# Designing a minibinder against a Pseudomonas DUF4178 protein

The target was a DUF4178 domain-containing protein from Pseudomonas, possibly a single domain of it. Its binding site combined aromatic and aliphatic side chains on strands with loops carrying several acidic residues. Every structure and binding effect described here was predicted by computation, not measured.

Target sequence: MSSRHSPSPTRAVLDLQNARSLLGKRLSVLLHDQYYFNDEKNLGDIGSLEWRFGEGEVLSMYLLSDGERVGADLLPSDTPASFEIEPNVTCSWKRENLLAGLSATHLENTKICAVEGVLDSFNGQEPWLAGFRVTFETGDLLIYLNQGDDAVVLINALPPVSIGLETRFVTSI

Starting binder, 69 residues: RRRRRRTVTIDATIEDNHLIVDATVTDDDGDTSEHHFVVVIDADKDDPARVAALLLPSIVRRLLYEDDQ

Predicted starting complex, target first:
């Protein structure tokens, strides 16, 4: 493991800076890449998010390949193409309205008032960016979280607690 | 922008207790890369195809969203 702690930003610093571009913006629609096995929706992994604002502005949130961290950038999400494993066994992704699926459409057309990184550490070791917490002008909180390499969203709830795990909500890293 | 947009094409099959995945990743410059994964499936009481299908989103994310970009 080698990192530069002098002025070069780490990946997590850049991801949080990108996510914080949501501040002050009014949410138009929040889309996600819903995974289906055949026609069965997998509710345990809600995929990548695409936050949309105004005309053409977007922010994507997604899980990183290390199975622990999240990332964010100003590009649209990359929705995977469908494929078959064997005859009549199809894996597919469909872009869907996340808030409709969570019965939280009252958050549409509201302003975002805070954006924080969810910073986890285990037994005092080096922390990692496990998620993002978004606060709406309504007072509602939405957390996008890498939970065991599954993408989950929590509305007005805290991340799960476990022994040795410390979670902090930060505006900068 | 830090992430390049990507398209992933997956050829996945199950042979005995192995999920075999061959993937082609094409970025927005048209550059391609080939990836090969073999994952052991422990489908104790479940259908191997169902177990494989639950593993595939993680594999696809590894191809779309790298952590060291």

Each round applied substitutions to the working design, meaning the best binder up to that point. Substitutions were carried forward only where stated.

## Round 1

R5T was paired with R62V. In the binder's N-terminal loop, R5 had lain along target L75 and P76, hydrogen-bonded to nearby backbone and formed a salt bridge with target D78. R62, in the helix, had touched target S65. The change was predicted to hurt binding badly. V62 kept its contact while T5 only grazed the target, making the loss of R5 the likelier cause.

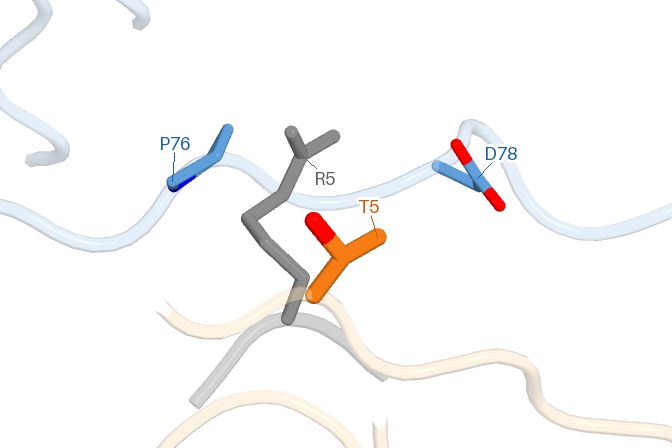
R5T near target P76 and D78, with the old binder laid onto the new pose (old side chain gray, new orange, target residues blue). Here and below, any dashes link polar atoms that lie close in one sampled model; the text counts only contacts that most of the models share.

## Round 2

A12I and L56F altered a first-strand alanine that had skimmed target F83 and I85 and a helix leucine that had rested against both. The computed effect on binding, judged against the working design, was a large reduction. I12 now pressed on that pair, and F56 reached target C91 and W93, but binder R3 and R5 lost contacts. The added bulk may have shifted the binder.

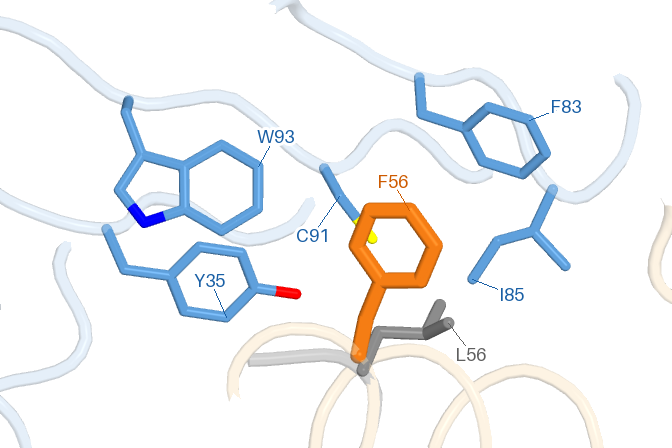
L56F with target Y35, F83, I85, C91 and W93.

## Round 3

A53E, R62Q and Q69E came together. Helix residue A53 had contacted target Y35 and F37, R62 had touched target S65, and terminal Q69 had no lasting partner. The resulting binder was predicted to be about as tight as the working design. E53 added a hydrogen bond to target N42, and both helix positions kept their contacts, which may explain the tolerance.

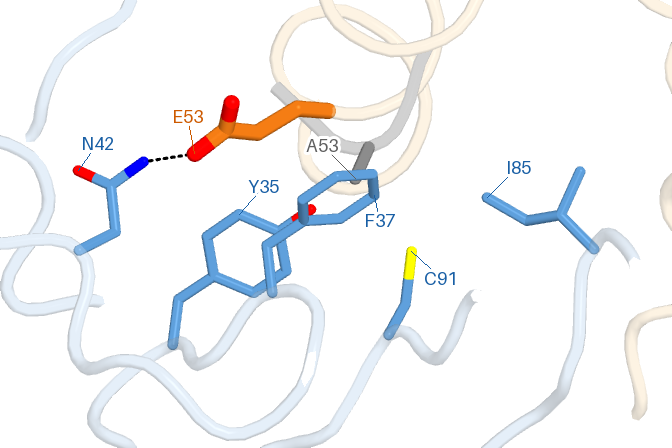
A53E with target Y35, F37 and N42.

## Round 4

R3Y and R5E replaced loop arginines that had both formed salt bridges with target D78, with R3 also reaching target D73. The predicted binding call was a large loss. The variant could not be placed reliably on the target, so its contacts were unknown. Removing positive charges and adding a negative one beside aspartates plausibly turned attraction into repulsion.

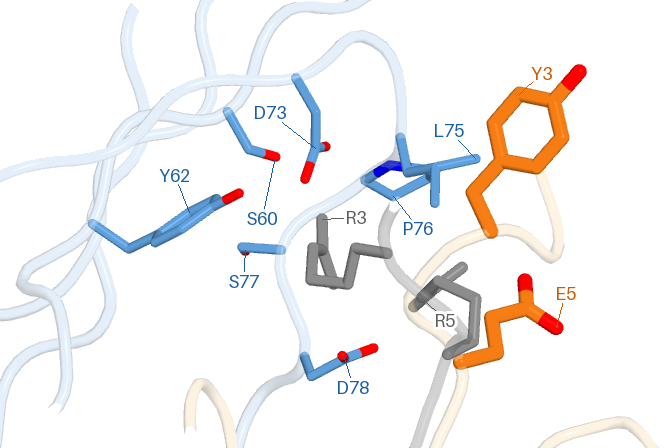
R3Y and R5E laid onto the earlier design's pose, with target D73, L75, P76 and D78.

## Round 5

The substitutions were R1M, R50Y and R61K. Terminal R1 had only brushed the target. In the helix, R50 had paired with target E40, and R61 with target D45 and D149. The change hurt modelled binding severely. M1 met target L14, but Y50 lost the bridge to E40 and K61 the bridge to D149. Lysine's shorter, narrower side chain probably spanned the aspartates less well, though no substitution was isolated.

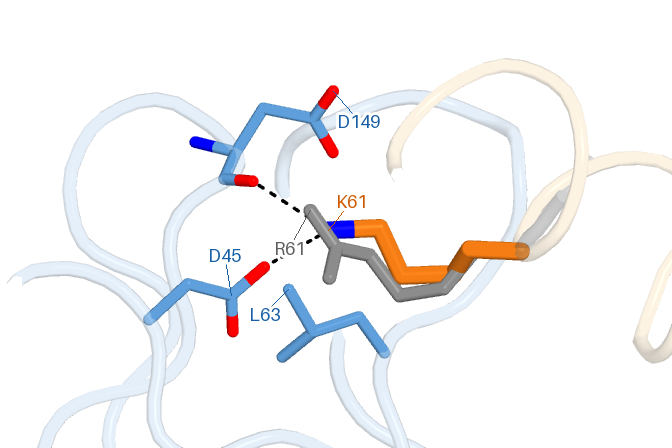
R61K with target D45, L63 and D149.

## Round 6

R5N and I10Y replaced the arginine bridging to target D78 and a first-strand isoleucine resting on target F83. Their predicted effect on binding was a large reduction. N5 lost the salt bridge and backbone hydrogen bonds, while Y10 moved to target P80. Short, neutral asparagine seemed a poor stand-in for arginine, although the tyrosine may have contributed.

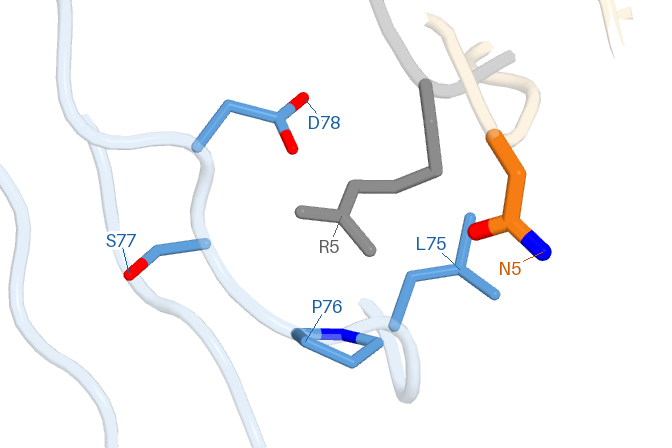
R5N with target L75, P76, S77 and D78.

## Round 7

R3I was combined with S58N. R3 had paired with target D73 and D78, and helix residue S58 had hydrogen-bonded to target D149. The resulting binder was computed to be much looser than the working design. Both new side chains made only glancing contact, and binder R5 lost part of its hold. Either set of missing polar interactions could have been responsible.

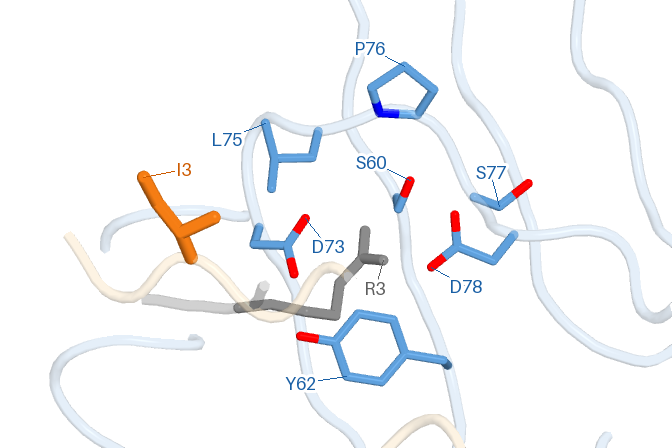
R3I with target Y62, D73, L75 and D78.

## Round 8

This round made R4K, R6D and I10R. Loop residue R4 had grazed target D78, the backbone of strand residue R6 had bonded to it, and I10 had touched target F83. The modelled binding call was a large loss. R10 still met F83, but K4 had no stable partner, D6 lost the backbone bond and binder R3 slipped from target L75. An aspartate near target D78 and a charge beside a hydrophobic patch were both plausible liabilities.

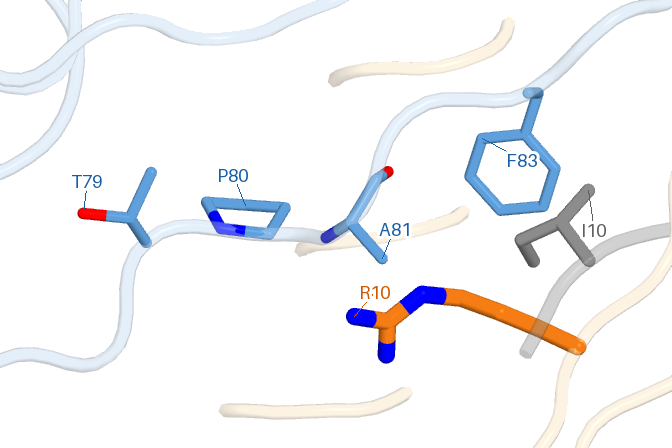
I10R with target T79, P80, A81 and F83.

## Round 9

R2M and Y65W changed both terminal loops. R2 had paired with target D15 while lying near the like charge of target R11. Y65 had touched target Y62 and bonded to the backbone of target D78. The change was predicted to hurt binding. M2 disengaged, and W65 spread onto target S48 and S77 without keeping the hydrogen bond. Broader packing apparently did not repay the polar losses.

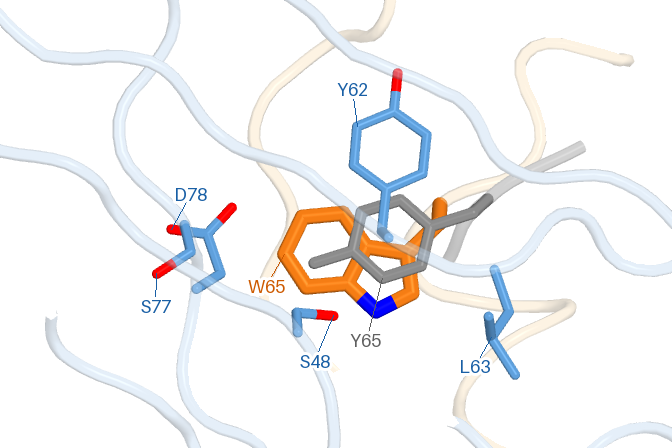
Y65W with target S48, Y62, S77 and D78.

## Round 10

R2M and I10Y were tried together, replacing the partners of target D15 and F83. The computed effect on binding was a reduction. M2 settled against target L74 and Y10 against target P80 and F83, while binder R5 lost its hydrogen bonds to the target backbone. That indirect disturbance may have outweighed the new packing.

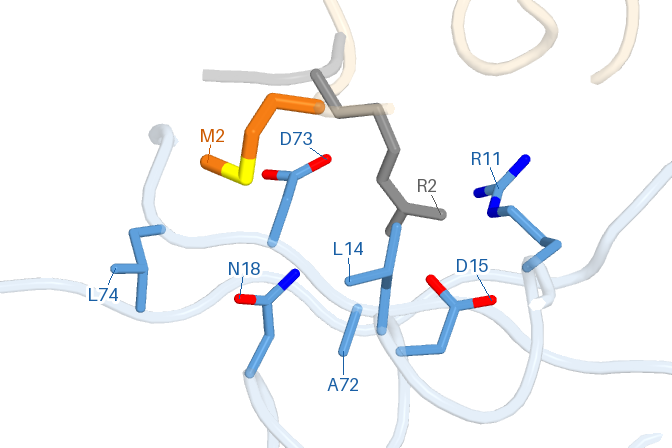
R2M with target R11, L14, D15 and L74.

## Round 11

R5M came with T13V. R5 had gripped the target loop from L75 to D78, and first-strand T13 had skimmed target I85. The resulting binder was predicted to be looser than the working design. V13 remained peripheral. M5 preserved the packing but not the salt bridge or hydrogen bonds, suggesting that this position needed arginine's charged tip as well as its length.

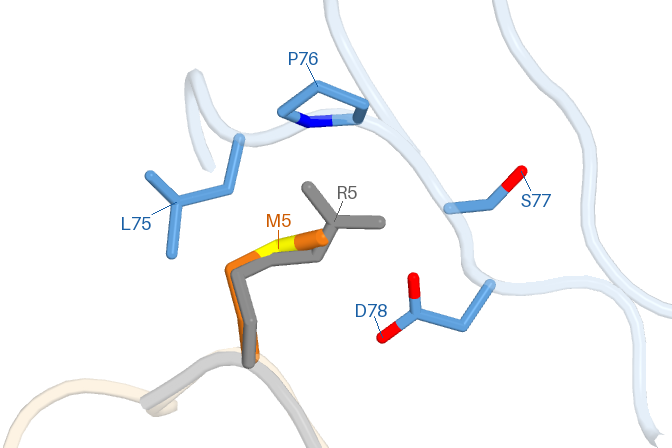
R5M with target L75, P76, S77 and D78.

## Round 12

I10V and E66P altered the strand residue on target F83 and a C-terminal loop residue whose backbone had bonded to target R11. The predicted binding call was a gain, and both substitutions entered the working design. V10 kept its contact, P66 touched the target only lightly, and binder D67 gained packing against target S65. The contacts did not clearly explain the gain, though proline may have steadied the loop.

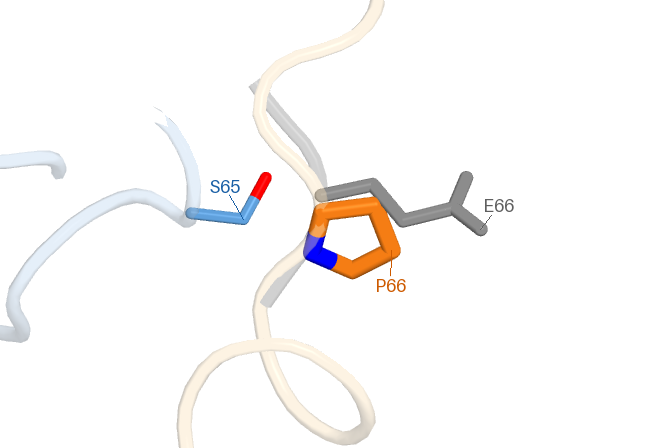
E66P with target S65.

## Round 13

A53W, S58N and R61H all lay in the helix. A53 had contacted target Y35 and F37, S58 and R61 had bonded to target D149, and R61 had paired with target D45. The change hurt computed binding. W53 extended over target E40, K41 and N42, but N58 and H61 lost the polar bonds, and binder R50 lost its salt bridge. Those losses probably outweighed the extra surface.

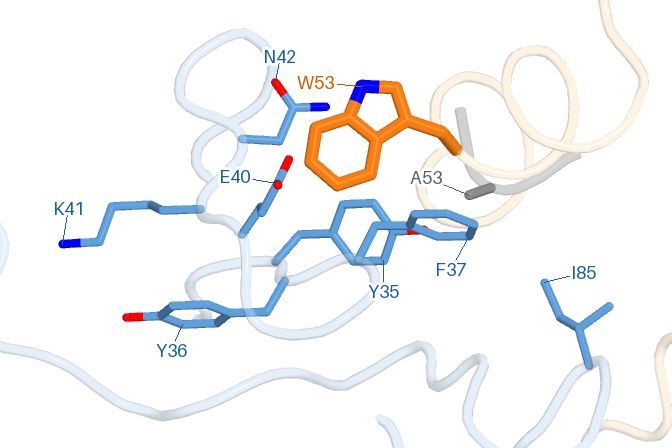
A53W with target Y35, F37, E40, K41 and N42.

## Round 14

The substitutions were L56M, V60M and D67A. In the helix, L56 had touched target F83 and I85, and V60 target P80, F83 and W93. Loop residue D67 had paired with target R69 but sat close to target D66. The predicted effect on binding was an improvement, and all three were carried forward.

M56 additionally reached target C91, M60 stayed on target P80 and W93, and binder R61 regained a salt bridge with target D149. A67 gave up its own salt bridge but removed the like-charge pairing. Flexible methionine packing, reduced repulsion or both could have helped.

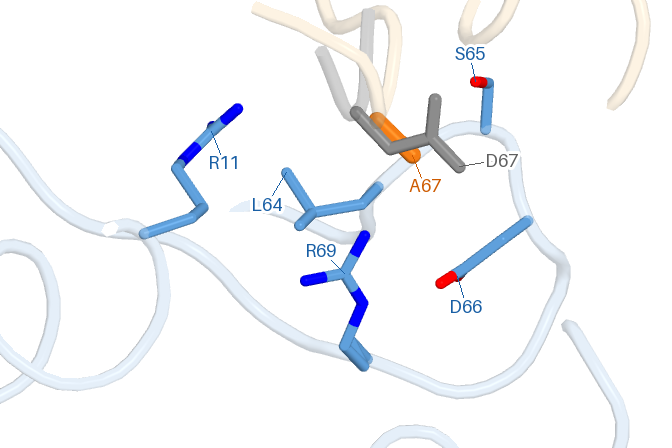
D67A with target L64, S65, D66 and R69.

## Round 15

S58Q and Y65N replaced the serine bonded to target D149 and the tyrosine linking target Y62 with the backbone of target D78. The resulting binder was expected to be looser than the working design. Q58 touched D149 without a hydrogen bond, N65 bonded to the backbone of target L63 instead, and binder R3 and L64 lost contacts. The original side-chain lengths probably suited these bonds better.

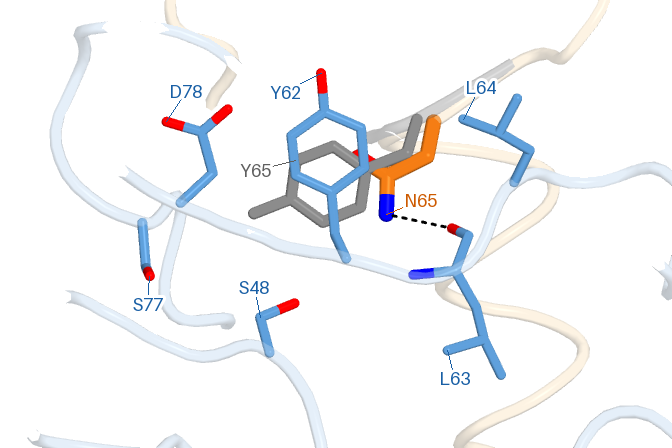
Y65N with target Y62, L63, L64 and D78.

## Round 16

R1M, L19A and D31N changed the N-terminus, second strand and third strand, at positions with no lasting target contact. The computed binding call was a large loss. The new residues also stayed off the target, yet binder R3 lost its hold on target D73 and L75. The cause was unclear, although shrinking L19 may have weakened the binder's own fold.

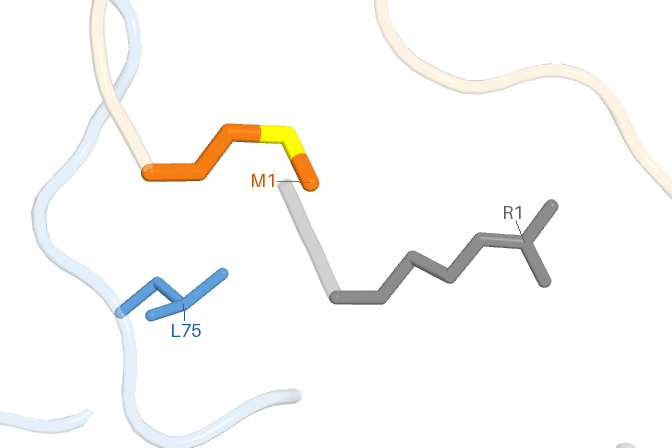
R1M near target L75, with the old binder laid onto the new pose.

## Round 17

R1M was paired with R2Q. In the working design, R1 had no stable partner and R2 only brushed target L75. The change was predicted to be neutral for binding. M1 met target L14 and Q2 remained peripheral. These arginines therefore seemed dispensable here, pointing to L19A or D31N as the source of the previous round's loss.

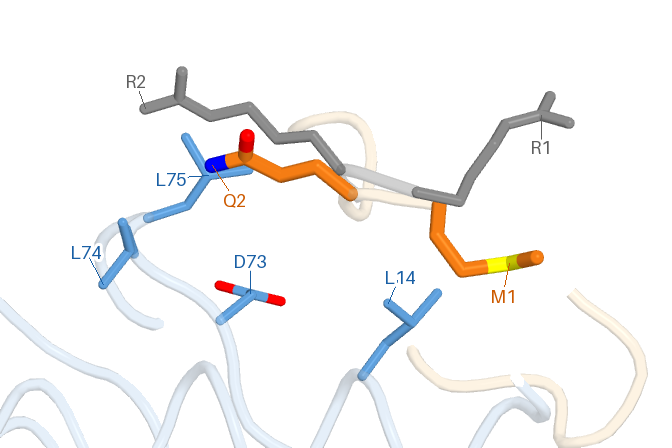
R2Q and R1M with target L14, D73, L74 and L75.

## The final design

The best design came from round 14 and carried I10V, L56M, V60M, E66P and D67A. It was predicted to bind far better than the starting binder, with a confidently modelled interface.

Final sequence: RRRRRRTVTVDATIEDNHLIVDATVTDDDGDTSEHHFVVVIDADKDDPARVAALLMPSIMRRLLYPADQ

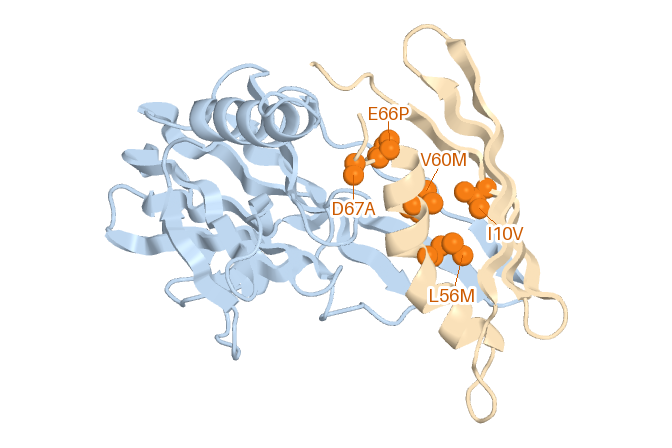
The final complex, with the target pale blue, the binder pale orange and side chains that differ from the start as orange spheres.

## What this target wants from a binder

The predictions favored arginines at binder positions 3 and 5, where they formed salt bridges with target D73 or D78 and bonded to the backbone between them. Every variant replacing either fared worse, although each also carried another substitution. On the helix, they favored keeping R61 between target D45 and D149, S58 beside target D149, and R50 opposite target E40.

For the target's hydrophobic patch of P80, F83, I85, C91 and W93, the favored combination was valine at binder position 10 with methionines at 56 and 60. The C-terminal loop did best with Y65 followed by uncharged proline and alanine. These substitutions arrived in groups, so their individual contributions remained unknown.

The predictions argued against acidic residues near target D78, bulkier side chains that gained packing at the expense of polar bonds, and assuming that binder strand positions away from the interface could be changed freely.